# Fitting a nanobody to a 2'-5' RNA ligase family protein

A glutamate sits in a helix of the target, a 2'-5' RNA ligase family protein from Bacillaceae, where the starting nanobody meets it with both its CDR1 and CDR2 loops. Each candidate below edits the parent, meaning the best design so far. All complexes are computer models, and all binding outcomes are predictions drawn from them.

Target sequence: MYWVVALFDEETEQKVMDIWQELCDQSISYYVNKVKDGKPHLTLASYEQLDKETFITELEAYCEGKEEVALTFNTVGSFLNYDTVFLSPVITTDLLKLHGAYHQAFAHYKEASNELYEPEQWIPHCTLANQPVTGNLSDVFGYCQKHVEPISGTIDRIAIIEKVGEENGKLVAPVIYTKRLSKSGVTNG

Starting nanobody: QVQLVESGGGLVQPGGSLRLSCVASGFAIGFLQINWFRQAPGKEREFVAGVPAKEDGSYYADSVKGRFTVSRDDAKNTVYLQMNSLKPEDTGVYYCKRTGQGPRDDLWGQGTQVTVSS

Predicted structure:
């Protein structure tokens, strides 16, 4: 199981991790404890199986010269078929281009890909809490709506996460590859 | 109680056939991709076939193409794996999975044993 993810600048990443910790401290959600060394992200795609070395080589070449993407979280949402609460980004043209261009370039990996991350199906999200929050889902939503401020930042890296197992009830899913994106070319605008 | 339950495993001779079922409870499969995996003794769990929510685009591992067929019956909340021309290499525990939207959102069945005895 592999995820191709967009990672955020360090300040934005820390803001989301602080929200995870605050929900835990309030006994509302323990999501901060579910993934060993987990990082906030947007998932661009996931794959059940890959030729890992070939895929990393192709992703590195694809990301070469790609620019950072501006990101604003200003919405809290939940999926209808899941007990998941998430931050939803503003859907900008640049965000849609990032996702769409990836799937065009990697269309030959469509076998065993998760349809939920494909163009026309994609709901971009950064998880705050998930399963099982029976009786707590509305509490997570209510808390976030009152206490979480809008977050503005950048997507500054593309990474690959590999599921390798579980340790002490935590998912072990290390980042196995990261490519830093280029700074924006708009420096005099 | 959100769950997936596999059935239809058993002992079969090489060249034989089996049909596996995966029944979902606590959620509707109508808009969800359900995938089949298998695990042979001492091996990692491997992808077998994908059952997409859209009508076209079933996916198969190369080792099973032309021998295995997937289908779904959304009214029965069930996906199927038809296994034909079975080989000893097909021996293992077969699982169905609903892929989640994030870490630990994956839902696995308990598995059903398939044994192909030469």

Residues are numbered sequentially along each chain, without an antibody numbering scheme. Edits are always in the binder.

## 1. R104T

Problem: What happens when CDR3's Arg104 shortens to threonine?

Solution: The candidate ranks better and becomes the parent. Arginine made a salt bridge with target Glu166 and a hydrogen bond to the Gly169 backbone. Threonine trades these for a hydrogen bond to target Asn130 and still rests against Lys34, while binder Leu32 gains contact with target Tyr82. An uncharged side chain may be a better neighbor for the positive lysine.

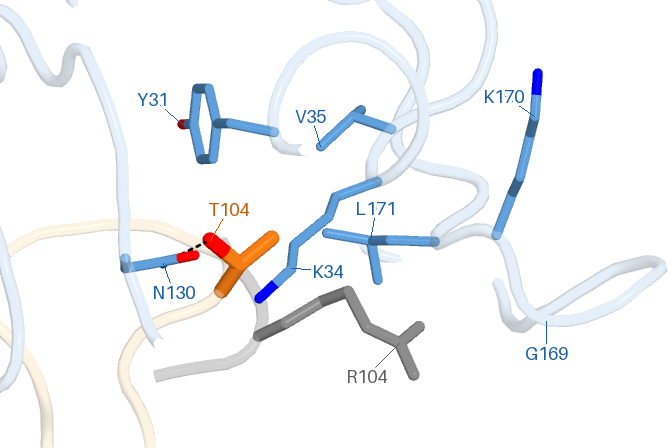
R104T near target Lys34, Asn130 and Gly169, with the old side chain gray, the new one orange and target residues blue. Throughout, dashed lines are the polar contacts of just the one model drawn; some don't hold up in repeat predictions, and the text doesn't count them.

## 2. A53W+G57S

Problem: How does CDR2 respond to tryptophan at 53 and serine at 57?

Solution: Predicted affinity holds steady, and the parent stays. Trp53 keeps alanine's backbone hydrogen bond to target Glu115, adds another bond to it, and lies against Glu115 and Gln121. Position 57 has no lasting contact either way. Binder Thr99 gains a bond to target Glu48 as binder Arg98 loses one to the Asn81 backbone, so gains and losses may cancel.

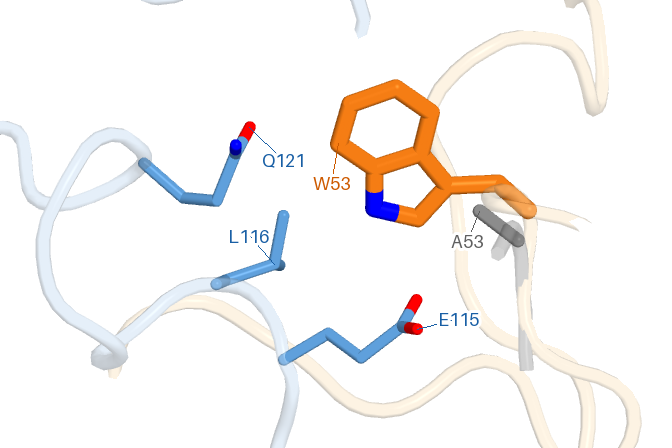
A53W beside target Glu115, Leu116 and Gln121.

## 3. N35S+D105S

Problem: What if serine replaces both Asn35 in CDR1 and Asp105 in CDR3?

Solution: Computed binding goes down, so the pair is dropped. Ser35 preserves the hydrogen bond to target Glu48, and binder Thr99 adds one. Ser105, however, only grazes target Asn130, whereas aspartate bonded to both Asn130 and Thr84. That loss is a plausible cause, though neither edit is tested alone.

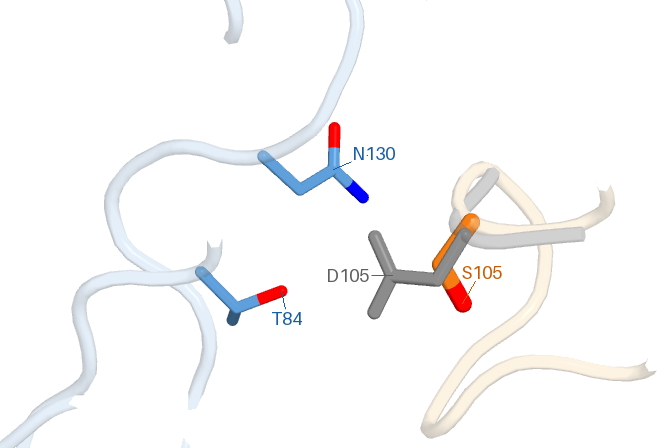
D105S beside target Thr84 and Asn130.

## 4. S58V

Problem: Does swapping CDR2's polar Ser58 for valine matter?

Solution: The ranking is essentially unchanged, and serine stays. Neither side chain keeps in contact with the target, so the added hydrophobic surface presumably has nothing there to cover.

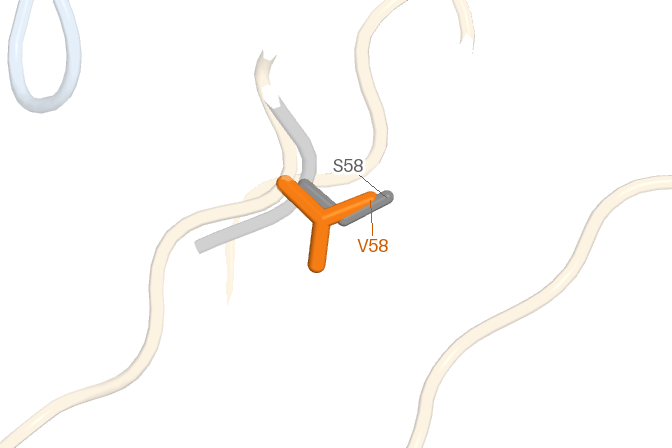
S58V, with no target residue close enough to draw.

## 5. F31N

Problem: What follows when Phe31 in CDR1 becomes asparagine?

Solution: The candidate is predicted to bind about as tightly as the parent, which is retained. Phenylalanine merely brushed target Leu116, and asparagine makes no stable contact. The ring apparently contributes little to the interface.

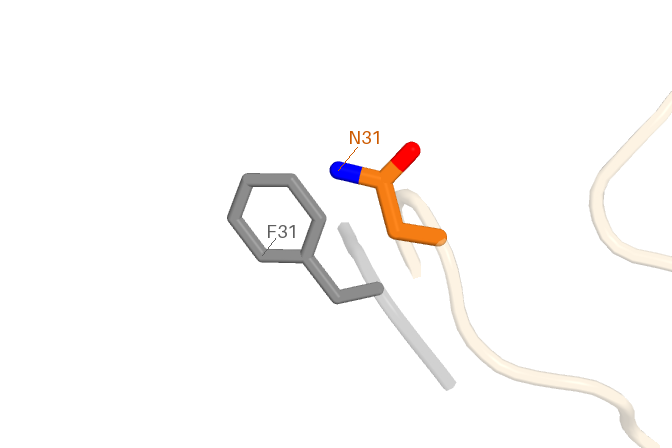
F31N, with no target residue near enough to appear.

## 6. P52R

Problem: How does arginine fare in place of CDR2's Pro52?

Solution: Predicted affinity increases, and the edit is carried forward. Proline simply leaned on target Glu115. Arginine does too, but adds salt bridges with Glu115 and Glu118 and hydrogen bonds to the backbone of target Lys110 and Ser113. These seem to outweigh both the nearby positive charge of Lys110 and binder Leu32's lost contact with target Tyr82.

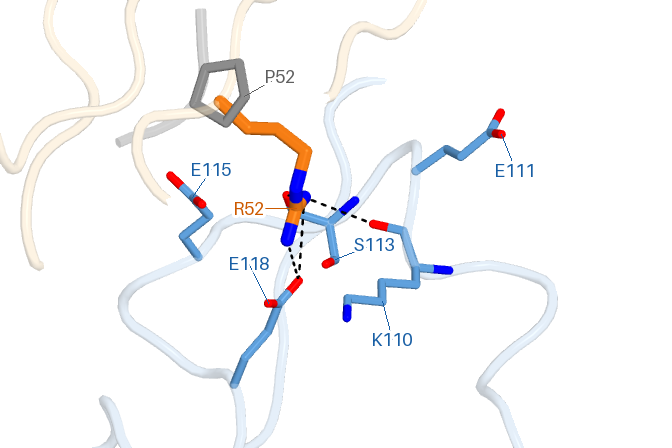
P52R among target Lys110, Ser113, Glu115 and Glu118.

## 7. R52N

Problem: What does asparagine do at that same position?

Solution: It is predicted to diminish binding, so Arg52 remains. Asparagine touches target Glu115 but loses the salt bridges and backbone bonds. Elsewhere, binder Lys65 pairs with target Glu111, binder Pro103 meets target His41, and binder Asp105 lets go of target Thr84. Taken with proline, this suggests that position 52 benefits from arginine's reach and charge.

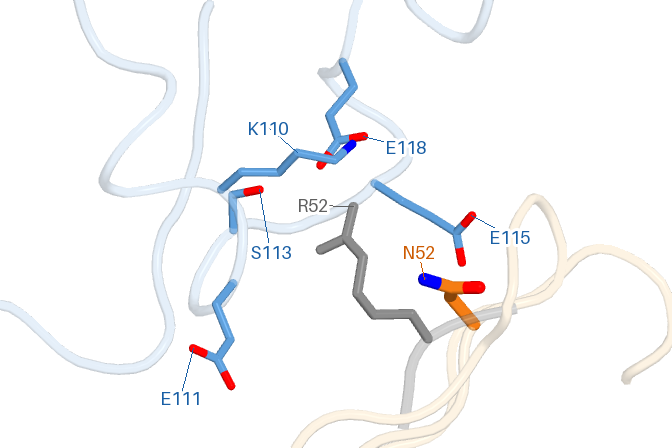
R52N among target Lys110, Ser113, Glu115 and Glu118.

## 8. P103L

Problem: What is the effect of turning CDR3's Pro103 into leucine?

Solution: The candidate is predicted to bind more tightly and takes over as parent. Proline contacted target Trp3 and Leu171. Leucine also reaches Val35, His41 and Ile161, probably filling this largely hydrophobic pocket more completely, and binder Thr104 now meets Leu171 too. Binder Asp105 loses its bonds to target Thr84 and Asn130, so that loss can be tolerated here.

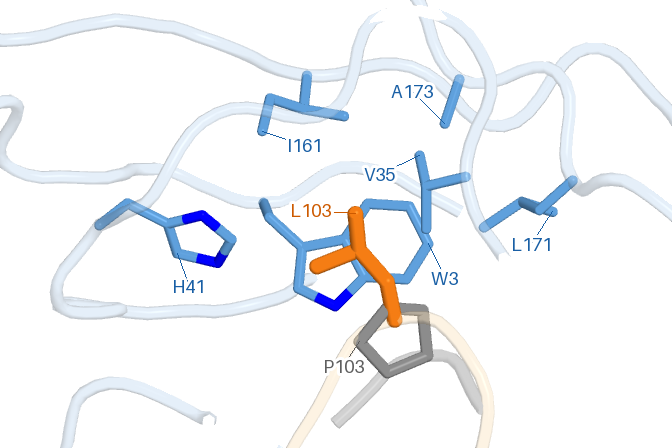
P103L with target Trp3, Val35, His41, Ile161 and Leu171.

## 9. L103Y

Problem: How does tyrosine compare with leucine at 103?

Solution: It ranks worse, and Leu103 is kept. Tyrosine touches the same pocket residues, so those contacts do not explain the result. Binder Thr99 does lose its backbone hydrogen bond to target Tyr82, hinting that the larger, stiffer side chain may displace the loop.

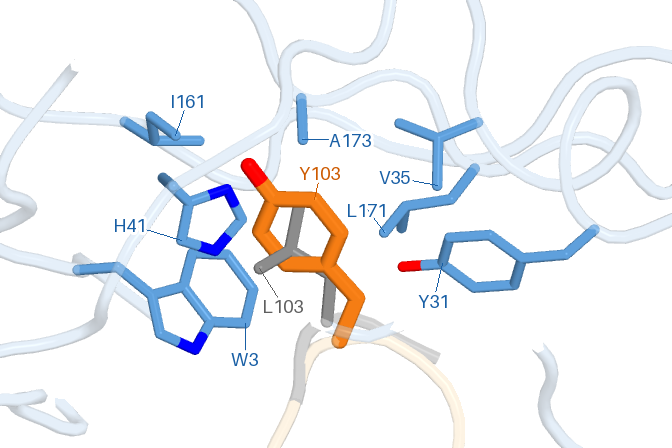
L103Y with target Trp3, Tyr31, Val35, His41, Ile161 and Leu171.

## 10. L32Y

Problem: What about tyrosine in place of CDR1's Leu32?

Solution: Computed binding goes up, giving a new parent. Leucine only skimmed target Tyr82 and Leu116, whereas tyrosine settles against Tyr82 and hydrogen-bonds to Asn81. A broad ring probably suits this aromatic neighbor. Meanwhile, binder Arg52 shifts a bond from the backbone of target Ser113 to that of Glu111.

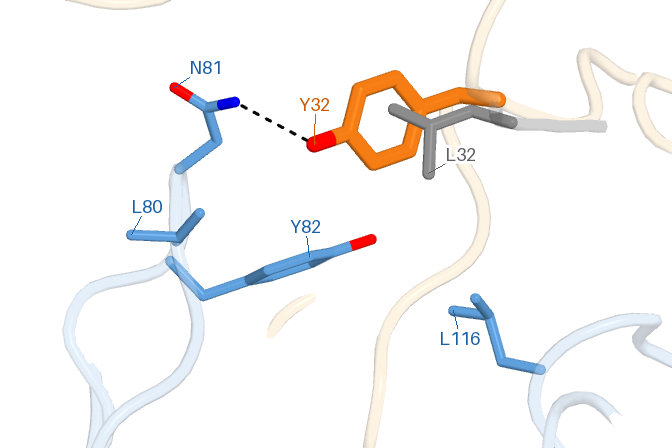
L32Y near target Asn81, Tyr82 and Leu116.

## 11. Y32F

Problem: What changes if Tyr32 sheds its hydroxyl to become phenylalanine?

Solution: The two rank about equally, and tyrosine stays. Phenylalanine gives up the hydrogen bond but lies against target Asn81 and Tyr82. Binder Phe27 loses contact with Asn81, as does binder Arg52 with target Lys110. Since both aromatics serve, the ring likely matters more than the hydroxyl.

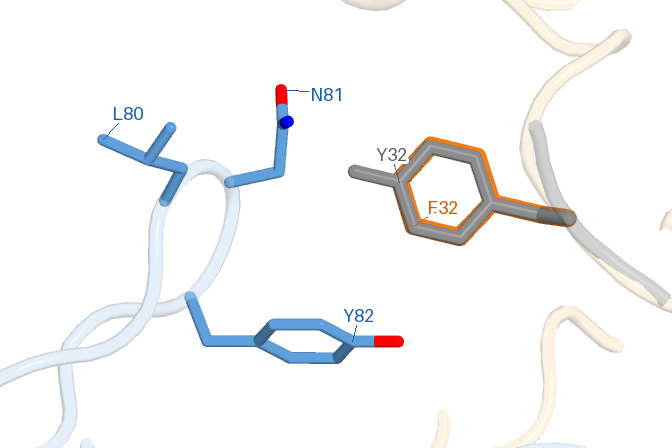
Y32F near target Leu80, Asn81 and Tyr82.

## 12. K54R

Problem: Are lysine and arginine interchangeable at position 54 in CDR2?

Solution: Predicted affinity stays level, so the parent stands. Both bond through their backbone to target Glu115 and lie along Glu115 and Gln121. Arginine adds a hydrogen bond to Gln121, which may be worth little if water can serve those polar groups equally well.

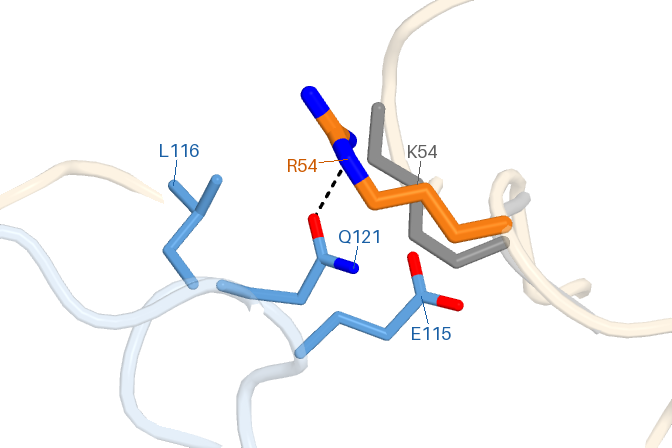
K54R beside target Glu115, Leu116 and Gln121.

## 13. K54R+T104L

Problem: What if that arginine is combined with leucine at 104 in CDR3?

Solution: Computed binding is again about the same, and neither edit is adopted. Arg54 repeats its contacts. Leu104 exchanges threonine's bond to target Asn130 for wider packing across Tyr31, Lys34, Val35 and Leu171. Binder Thr99 loses target Asn114, and binder Leu103 loses target Ile161. Because K54R alone is neutral, T104L looks like an even trade.

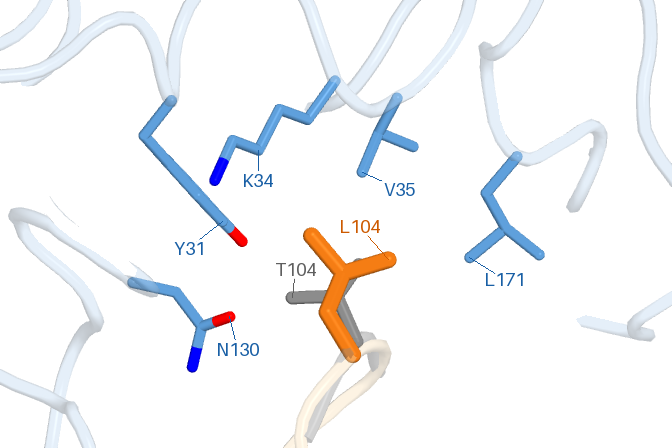
T104L among target Tyr31, Lys34, Val35, Asn130 and Leu171.

## 14. Q101L

Problem: How does CDR3 take to leucine instead of Gln101?

Solution: The candidate ranks alongside the parent, which is retained. Both residues lie against target Phe79, Tyr82 and Leu116 and bond through their backbone to Tyr117 and His125. Leucine also packs against that last pair. Binder Tyr32 gains a bond to the target Leu80 backbone, while binder Thr99 loses target Asn114. The shared contacts may matter more than side-chain polarity.

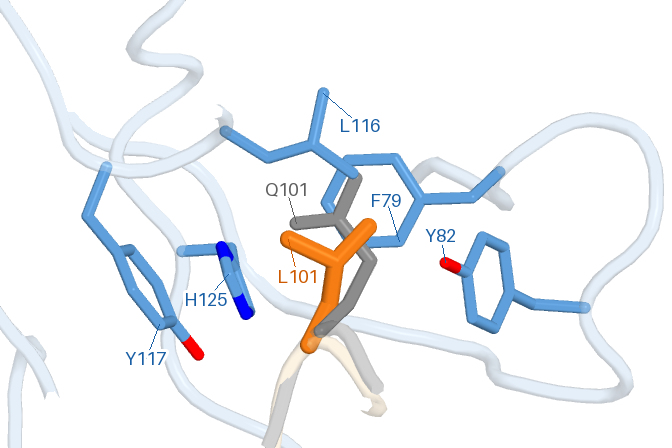
Q101L among target Phe79, Tyr82, Leu116, Tyr117 and His125.

## 15. T99F+G102S

Problem: What comes of placing phenylalanine at 99 and serine at 102 in CDR3?

Solution: The pair is predicted to boost binding and is kept. Phe99 retains threonine's contact with target Asn114 and backbone bond to Tyr82, and extends to Met1 and Glu48. Ser102 replaces glycine's backbone bond to target Tyr117 with packing on Thr127 and a hydrogen bond to Asn130.

Nearby, binder Arg98 gains a bond to target Tyr82, binder Gly100 loses its bond to target Asn114, and binder Gln101 releases target Leu116 and Tyr117. The larger side chains may fill space better, but neither can be credited separately.

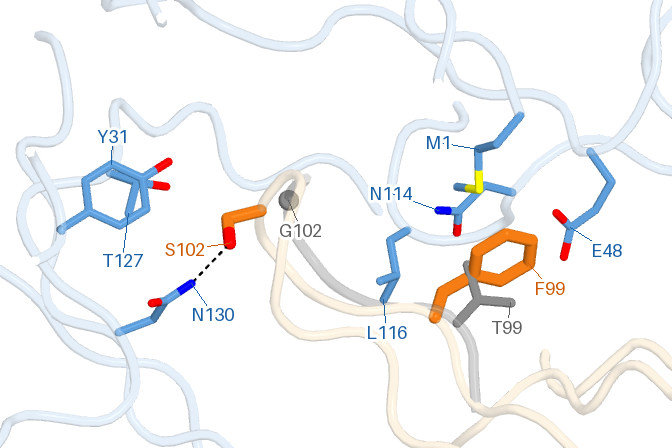
T99F+G102S with target Met1, Glu48, Asn114, Thr127 and Asn130.

## What the predictions favor

The best design carries L32Y+P52R+T99F+G102S+P103L+R104T. It ranks far better than the start, and its interface is modeled with confidence.

Final nanobody: QVQLVESGGGLVQPGGSLRLSCVASGFAIGFYQINWFRQAPGKEREFVAGVRAKEDGSYYADSVKGRFTVSRDDAKNTVYLQMNSLKPEDTGVYYCKRFGQSLTDDLWGQGTQVTVSS

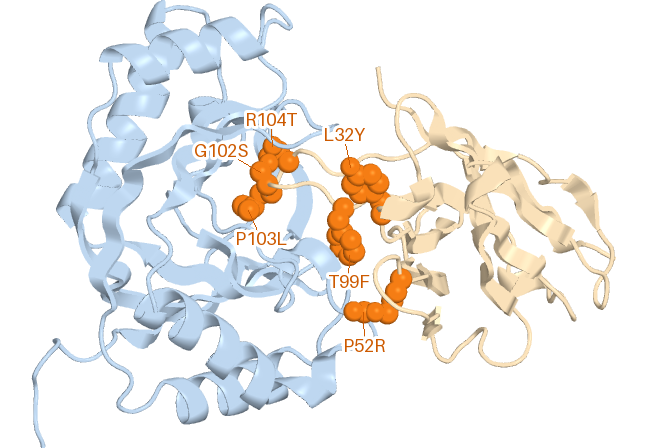
The final complex, with the target pale blue, the binder pale orange and side chains that differ from the start as orange spheres.

The predictions favor arginine at binder position 52, facing target Glu115 and Glu118, and leucine at 103, in the pocket around target Trp3 and Ile161. Position 32 suits an aromatic ring against target Tyr82, and 104 an uncharged residue, either threonine or leucine. Phe99 and Ser102 are favored as a pair. The modeled interface also keeps binder Gln33 against target Glu115, and binder Asn35, Phe37 and Lys97 around target Glu48.

The edits tried at binder positions 31, 53, 54, 57, 58 and 101 make little predicted difference, even when they add contacts. The choices to avoid, by these predictions, are proline or asparagine at 52, proline or tyrosine at 103, and serine at 35 and 105 together.